Client: The target is a bacterial LysR substrate-binding domain-containing protein: MDFRTYRELALTAEPGWGIAFLKQHKYEIYHQTLYWLMDTGLHISKDELYVEQLAGCDIIFCRLHPFRLESFLRSQDIPLYKSDSESRWVLPQPILPYHYRRWRASLIMTSRIQIISAPLMVKR

The starting nanobody, numbered sequentially along its chain, is: QVKLQESGGGLVQPGGSLRLSCASSVPTSSFNFMGWYRQAPGKQRELVAGIIKDGETYYADSVKGRFTISRDDAKNTVFLQMNSLTTEDTAVYYCNADRKENGREYDYWGQGTQVTVSS

This is the structural model for those sequences.
């Protein structure tokens, strides 16, 4: 198990904050933070979403150009605290665990169905 | 193989205009993002303008109101219209695009086109 993945899981349990990790000139945004962004109205396409298995756990994240997050937070009048490896902001409202769990389950199911029901991906 | 080819750079006087083009060897509708970066001598490469698949655009503060990015999927080309140019806009301009292929992200760059603003 990657130490970075453990840290990211621990950080998604931190109440009241969003976090974006800077990797290879893009932000990676995980779990509760990703849920909050999507629920608040940032459009993130299926092509920007990833669901990976690690140590028996589904890891959900997106990769976005930094201007996407920065423009969105600016439109919400939310200050972004930037550092070399990550950026953080204060969430205006707590994330409700039930709503997050529903979103998570739906997204995992959709990613599995999408692989099966994508016939253009069947033959190359 | 994906190829991006810039054109339209050159020498222009302050206050002038240039239009950069980036032709893609594959459909531009296949990219999640297309954009223009620039790099002046001795400086880091910076994002100037971008457009995502759904049409949302981004501009750096230094170029807002002067530059316009657009995408023509019928011509597989992205444009950067640059107006009211100043010497601060002198740089090599690079076309960039990315997309997801078989669960992996691929990032593509053109070779760059020089823009020089000088009296």
């Amino acid at each position: 198990m990657d130490f970075r993945t453990y840290r990211e899981l621990a950080l998604t349990a931190e109440p009241g904050w969003g976090i974006a990790f800077l990797k290879q000139h893009k932000y990676e945004i995980y779990h509760q933070t990703l849920y909050w962004l999507m629920d608040t109205g940032l459009h993130i396409s299926k092509d920007e979403l990833y669901v990976e298995q690690l140590a028996g756990c589904d890891i959900i994240f997106c990769r976005l150009h930094p201007f996407r997050l920065e423009s969105f937070l600016r439109s919400q009048d939310i200050p972004l605290y930037k550092s070399d490896s990550e950026s953080r902001w204060v969430l205006p409202q707590p994330i409700l665990p039930y709503h997050y769990r529903r979103w998570r389950a739906s997204l995992i199911m959709t990613s599995r169905i999408q692989i099966i029901s994508a016939p253009l991906m069947v033959k190359r | 193989q994906v190829k991006l080819q810039e054109s339209g750079g050159g020498l222009v006087q302050p206050g002038g205009s240039l239009r950069l083009s980036c032709a893609s060897s594959v459909p531009t509708s296949s990219f999640n993002f297309m954009g223009w970066y620039r790099q002046a001598p001795g400086k880091q490469r910076e994002l100037v303008a971008g457009i995502i698949k759904d049409g949302e655009t981004y501009y750096a503060d230094s170029v807002k109101g002067r530059f316009t990015i657009s995408r023509d999927d019928a011509k597989n080309t992205v444009f950067l219209q640059m107006n009211s140019l100043t010497t601060e806009d002198t740089a090599v301009y690079y076309c960039n695009a990315d997309r997801k292929e078989n669960g992996r992200e691929y990032d593509y760059w053109g070779q760059g086109t020089q823009v020089t603003v000088s009296s």

Consultant: All structures and binding outcomes here are computed predictions, not measurements.

Client: What happens to binding when the binder carries F33->L, K53->R, Y58->H and G103->A?

Consultant: Predicted binding deteriorates sharply, with no reliable pose. In the starting binder, F33 rests against target H65 and F67, Y58 also meets F67, and K53 forms a salt bridge with target D47. Arginine keeps the charge, so lost aromatic packing is a plausible cause.

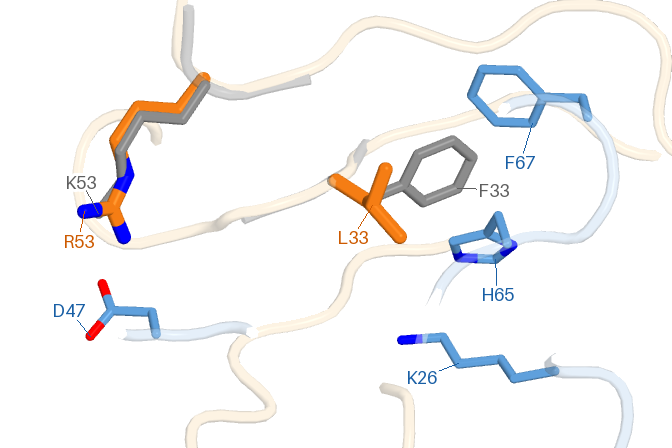
F33->L and K53->R overlaid on the earlier pose near target D47, H65 and F67, with old side chains gray, new ones orange and target residues blue. Only one of the repeated predictions is pictured each time, with dashes for its possible hydrogen bonds; the text goes by what most predictions agree on, which may be fewer bonds.

Client: Is the variant with N32->I, F33->Y, K100->I and E105->Q a better binder than the start?

Consultant: No, it is predicted to be far poorer, with no dependable placement. Binder K100 normally hydrogen-bonds to the backbone of target K46 and L49, while E105 pairs with target K26 and R63. Isoleucine cannot donate those bonds and glutamine lacks the charge, so both losses may matter.

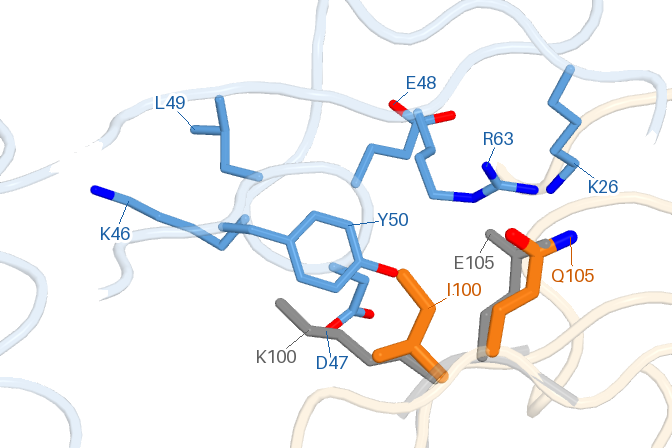
E105->Q and K100->I overlaid on the earlier pose near target K26, K46, L49 and R63.

Client: Would binding suffer with Y58->T, D98->Y, N102->L and G103->A?

Consultant: Yes, severely in the model, which cannot settle on a pose. Binder D98 ordinarily forms a salt bridge with target K26 and a hydrogen bond to H65. Bulky, neutral tyrosine probably suits that spot poorly, and threonine at 58 removes a ring from beside target F67.

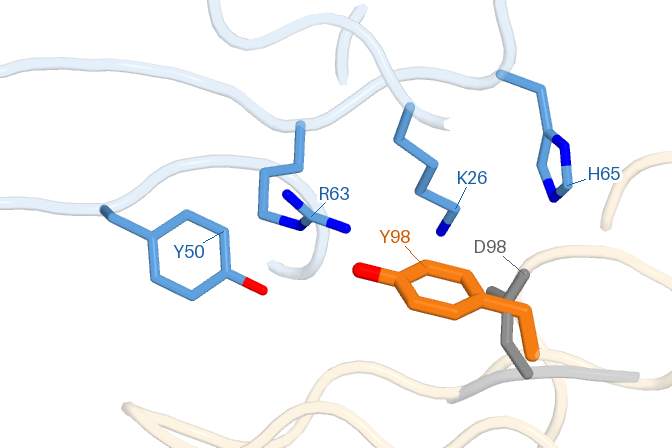
D98->Y overlaid on the earlier pose near target K26, Y50, R63 and H65.

Client: Are D54->N, E56->D, Y58->E and D98->E likely to make the binder stickier?

Consultant: No, it is expected to be much less sticky, and its new contacts are uncertain. Glutamate at 58 offers charge where target F67 had an aromatic partner, and the longer acid at 98 may misalign with target K26.

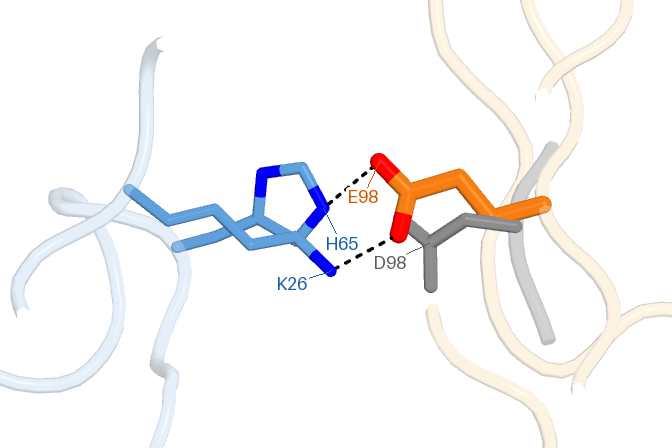
D98->E beside target K26 and H65.

Client: Up, down or flat: how does D107->H affect binding?

Consultant: Flat, by prediction. Binder D107 only grazes target H25, and histidine only grazes target K26, suggesting this acid contributes little. The start remains the working design.

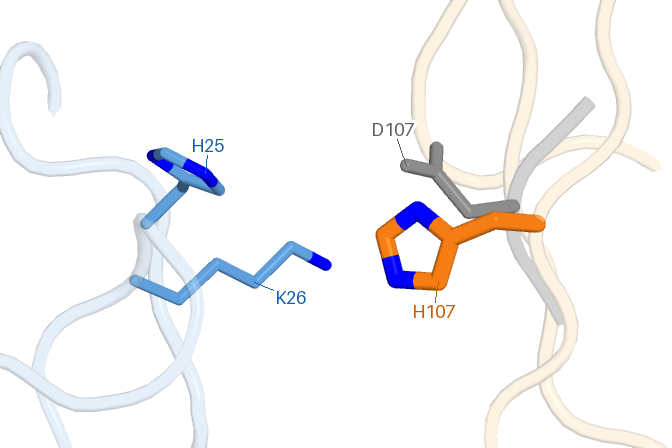
D107->H beside target H25 and K26.

Client: Is F33->L alone better, worse or the same?

Consultant: Far worse in the prediction, with no trustworthy pose. Leucine is still hydrophobic, so target H65 and F67 apparently need the size or flat face of this CDR1 ring. This replacement could by itself account for the first variant's decline.

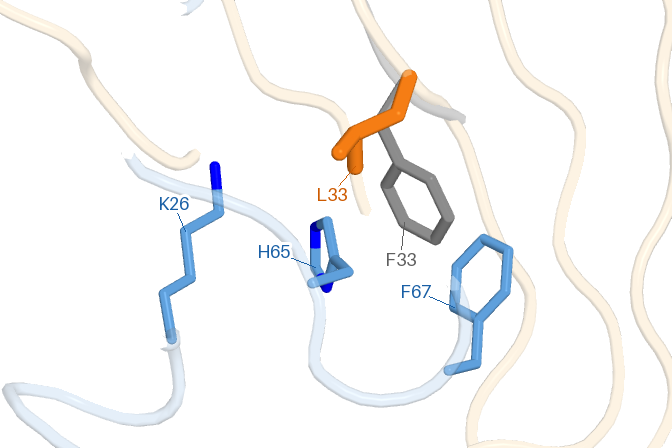
F33->L overlaid on the earlier pose near target K26, H65 and F67.

Client: What happens when the binder carries I52->Y?

Consultant: Predicted binding improves greatly, and this becomes the working design. In CDR2, isoleucine only skims target F67 and R68, whereas tyrosine lies against F67 and hydrogen-bonds to H65. A ring with a polar tip seems well matched to that pair.

Nearby, binder N32 gains packing with target D47, and binder E105 with target Y50. Binder F33 loses its packing with F67, and D98 its hydrogen bond to H65.

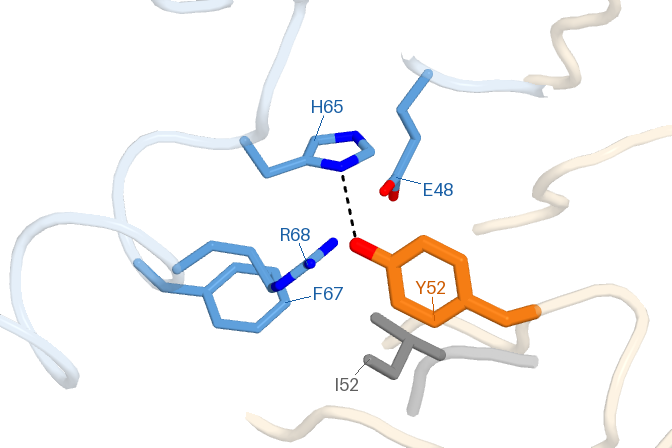
I52->Y beside target E48, H65, F67 and R68.

Client: Is the variant with F33->Y, Y52->F, T57->I and G103->H a better binder than the working design?

Consultant: No, it is modelled as far poorer and cannot be placed reliably. Phenylalanine at 52 lacks the hydroxyl for bonding to target H65, while a hydroxyl added at 33 might crowd that histidine. Neither effect is isolated.

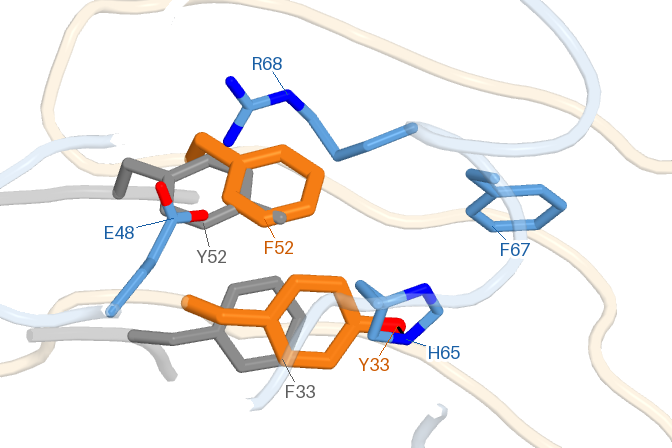
Y52->F and F33->Y beside target H65 and F67.

Client: Would binding suffer with Y58->L, D98->N, G103->Y and E105->Q?

Consultant: Yes, predicted binding suffers badly, leaving no clear pose. The amides neutralize both CDR3 acids facing target K26 and R63, which probably matters. Losing the ring against target F67, or adding bulk near target Y50, could contribute too.

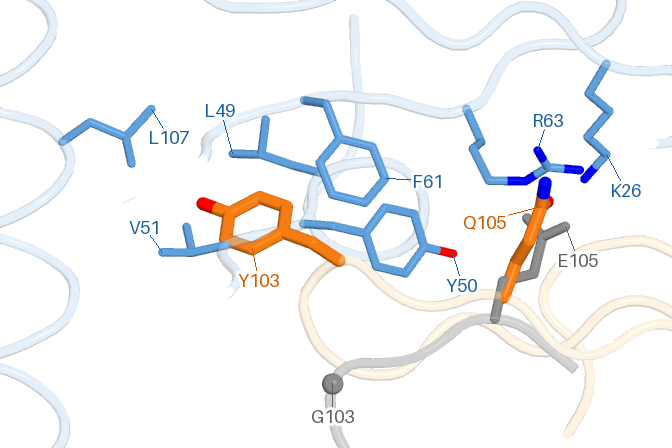
E105->Q and G103->Y overlaid on the earlier pose near target K26, Y50 and R63.

Client: Is N102->D likely to make the binder stickier?

Consultant: No, expected binding is about unchanged. Neither residue at this CDR3 position keeps contact with the target, so the added charge appears to have no partner. It is not carried forward.

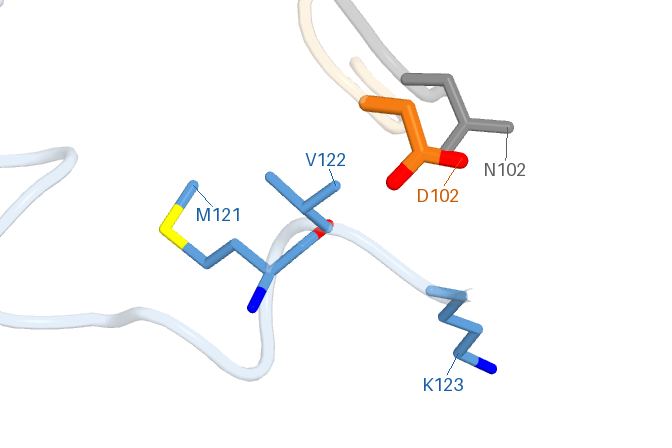
N102->D with target M121, V122 and K123.

Client: Up, down or flat for Y52->H?

Consultant: Down, steeply, in the prediction. Histidine gives up tyrosine's contacts with target H65 and F67, instead hydrogen-bonding to target E48 and R68 and leaning against R68. Binder F33 regains target F67 and binder E56 pairs with R68, while E105 loses its packing with target Y50. The new contacts apparently cannot substitute for tyrosine's, so Y52 stays.

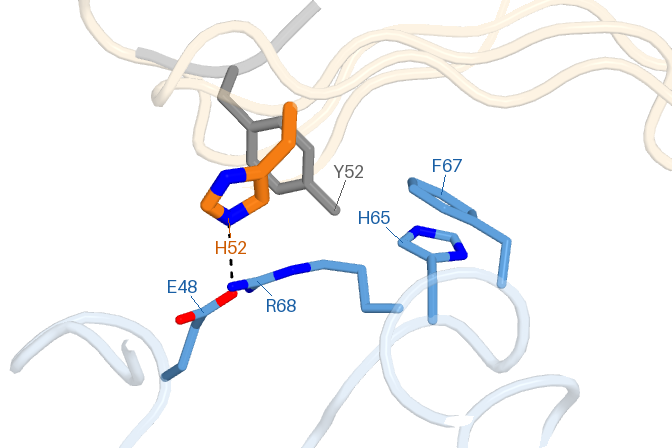
Y52->H beside target E48, H65, F67 and R68.

Client: Is the variant with Y58->H, D98->N, R104->F and E105->D better, worse or the same?

Consultant: Much worse, as computed, with no credible pose. Asparagine cannot keep the salt bridge to target K26, and the shorter acid at 105 may not reach K26 and R63. Histidine at 58 also offers target F67 a smaller, more polar ring.

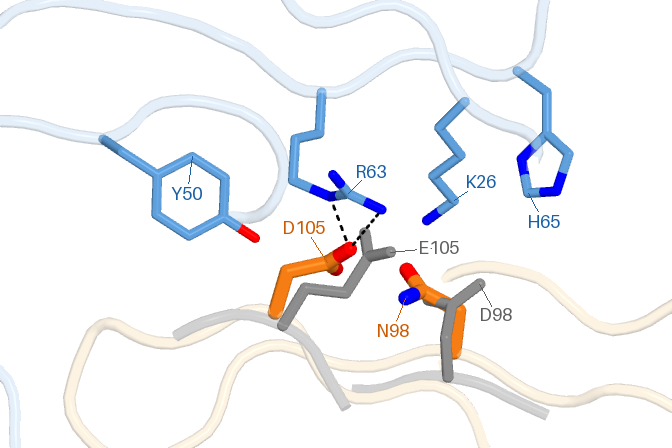
E105->D and D98->N beside target K26, Y50, R63 and H65.

Client: What happens with S30->T, T57->I, E101->L and N102->D?

Consultant: Predicted binding stays about level. None of these loop positions steadily touches the target before or after. Binder E105 loses its packing against target K26 but keeps the salt bridge. The working design stays as it is.

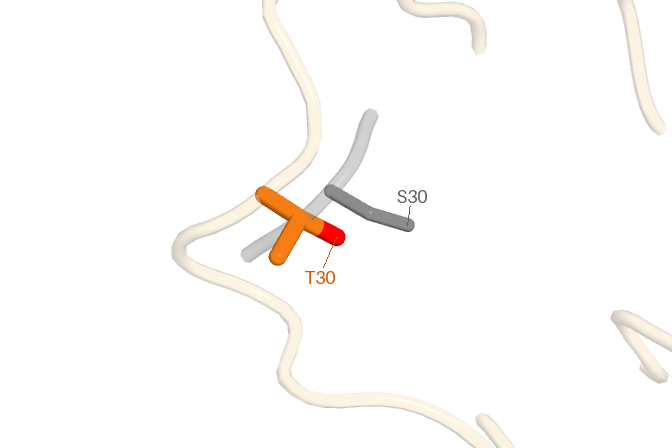
S30->T, with no target residue close enough to draw.

Client: Is the variant with Y52->R, K53->H, Y58->D and D107->Y a better binder?

Consultant: No, it is predicted to be far poorer, with its placement unresolved. Both CDR2 rings against target F67 become charged side chains, and mostly neutral histidine replaces the lysine paired with target D47. Any of these could be costly.

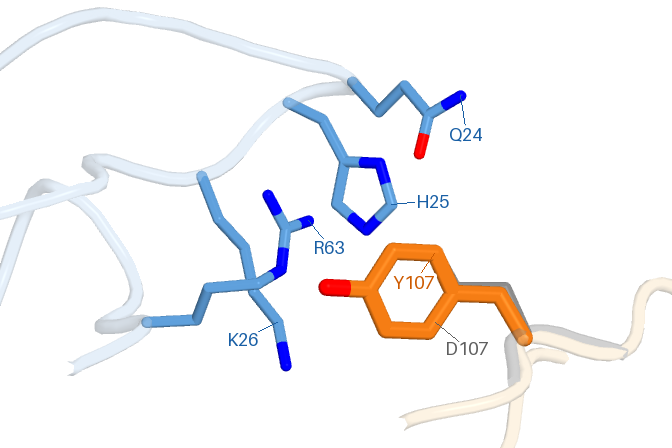
D107->Y overlaid on the earlier pose near target Q24, H25, K26 and R63.

Client: Would binding suffer with T28->I, S30->T, T57->I and D107->N?

Consultant: No, predicted binding actually improves, and all four join the working design. Binder D107 only brushes target Q24 and H25, and none of the new residues makes a lasting contact. Binder Y52 gains packing against target H65, hinting at an indirect effect, but the contacts do not reveal which replacement helps.

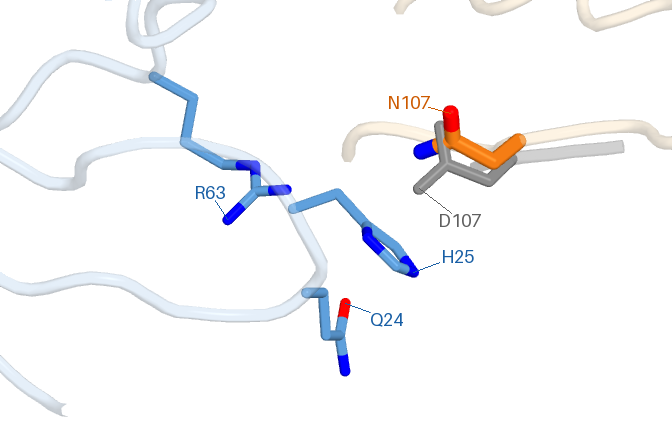
D107->N with target Q24, H25 and R63.

Client: Are N32->Q, F33->L, Y52->F and D98->Y likely to make the binder stickier?

Consultant: No, it is modelled as far less sticky, without a convincing pose. The replacements alter packing against target D47 and H65 and remove the groups that bond to H65 and K26. F33->L is a suspect, given its earlier effect alone.

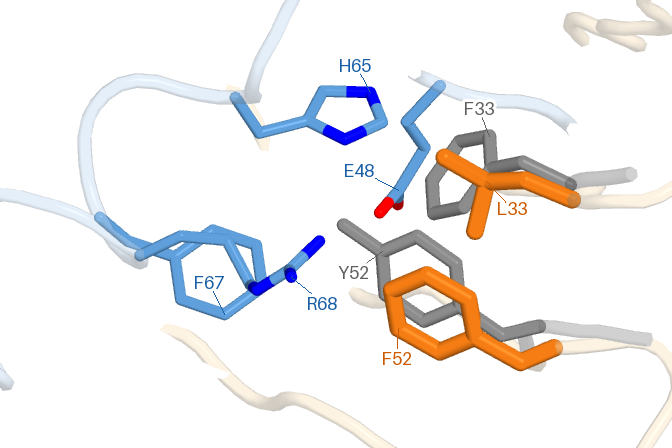
Y52->F and F33->L overlaid on the earlier pose near target H65 and F67.

Client: Which design is best overall?

Consultant: The one carrying T28->I, S30->T, I52->Y, T57->I and D107->N. It is predicted to bind far better than the start, with moderate confidence in its interface: QVKLQESGGGLVQPGGSLRLSCASSVPISTFNFMGWYRQAPGKQRELVAGIYKDGEIYYADSVKGRFTISRDDAKNTVFLQMNSLTTEDTAVYYCNADRKENGREYNYWGQGTQVTVSS

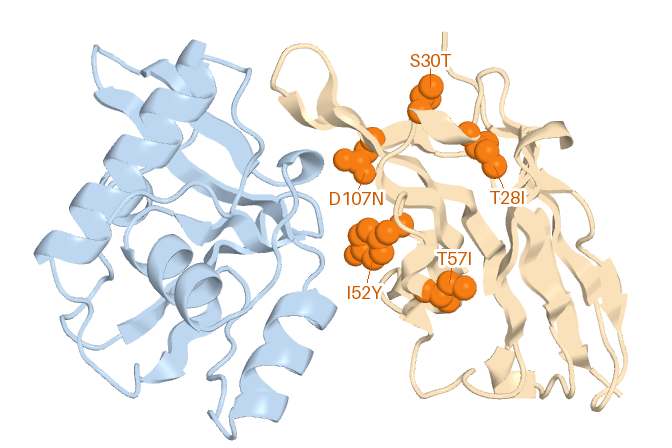
The final complex, with the target pale blue, the binder pale orange and side chains that differ from the start as orange spheres.

Client: What does this target want from a binder?

Consultant: The predictions favor aromatic and hydrophobic side chains around target H65 and F67, supplied by binder F33, Y52, Y58 and framework L47. Single replacements give the clearest evidence: phenylalanine over leucine at 33, and tyrosine over isoleucine or histidine at 52.

Around that patch, they favor complementary charges: binder D98 and E105 facing target K26, E105 also reaching R63, and binder K53 facing target D47. Binder N32 packs against D47 too, and K100 bonds to the backbone of target K46 and L49. These preferences, like that for Y58, are less certain because those residues change only in groups, and L47 is never varied.

The predictions argue against removing the rings or neutralizing the paired charges. Peripheral binder positions such as 30, 57, 102 and 107 leave more room for change.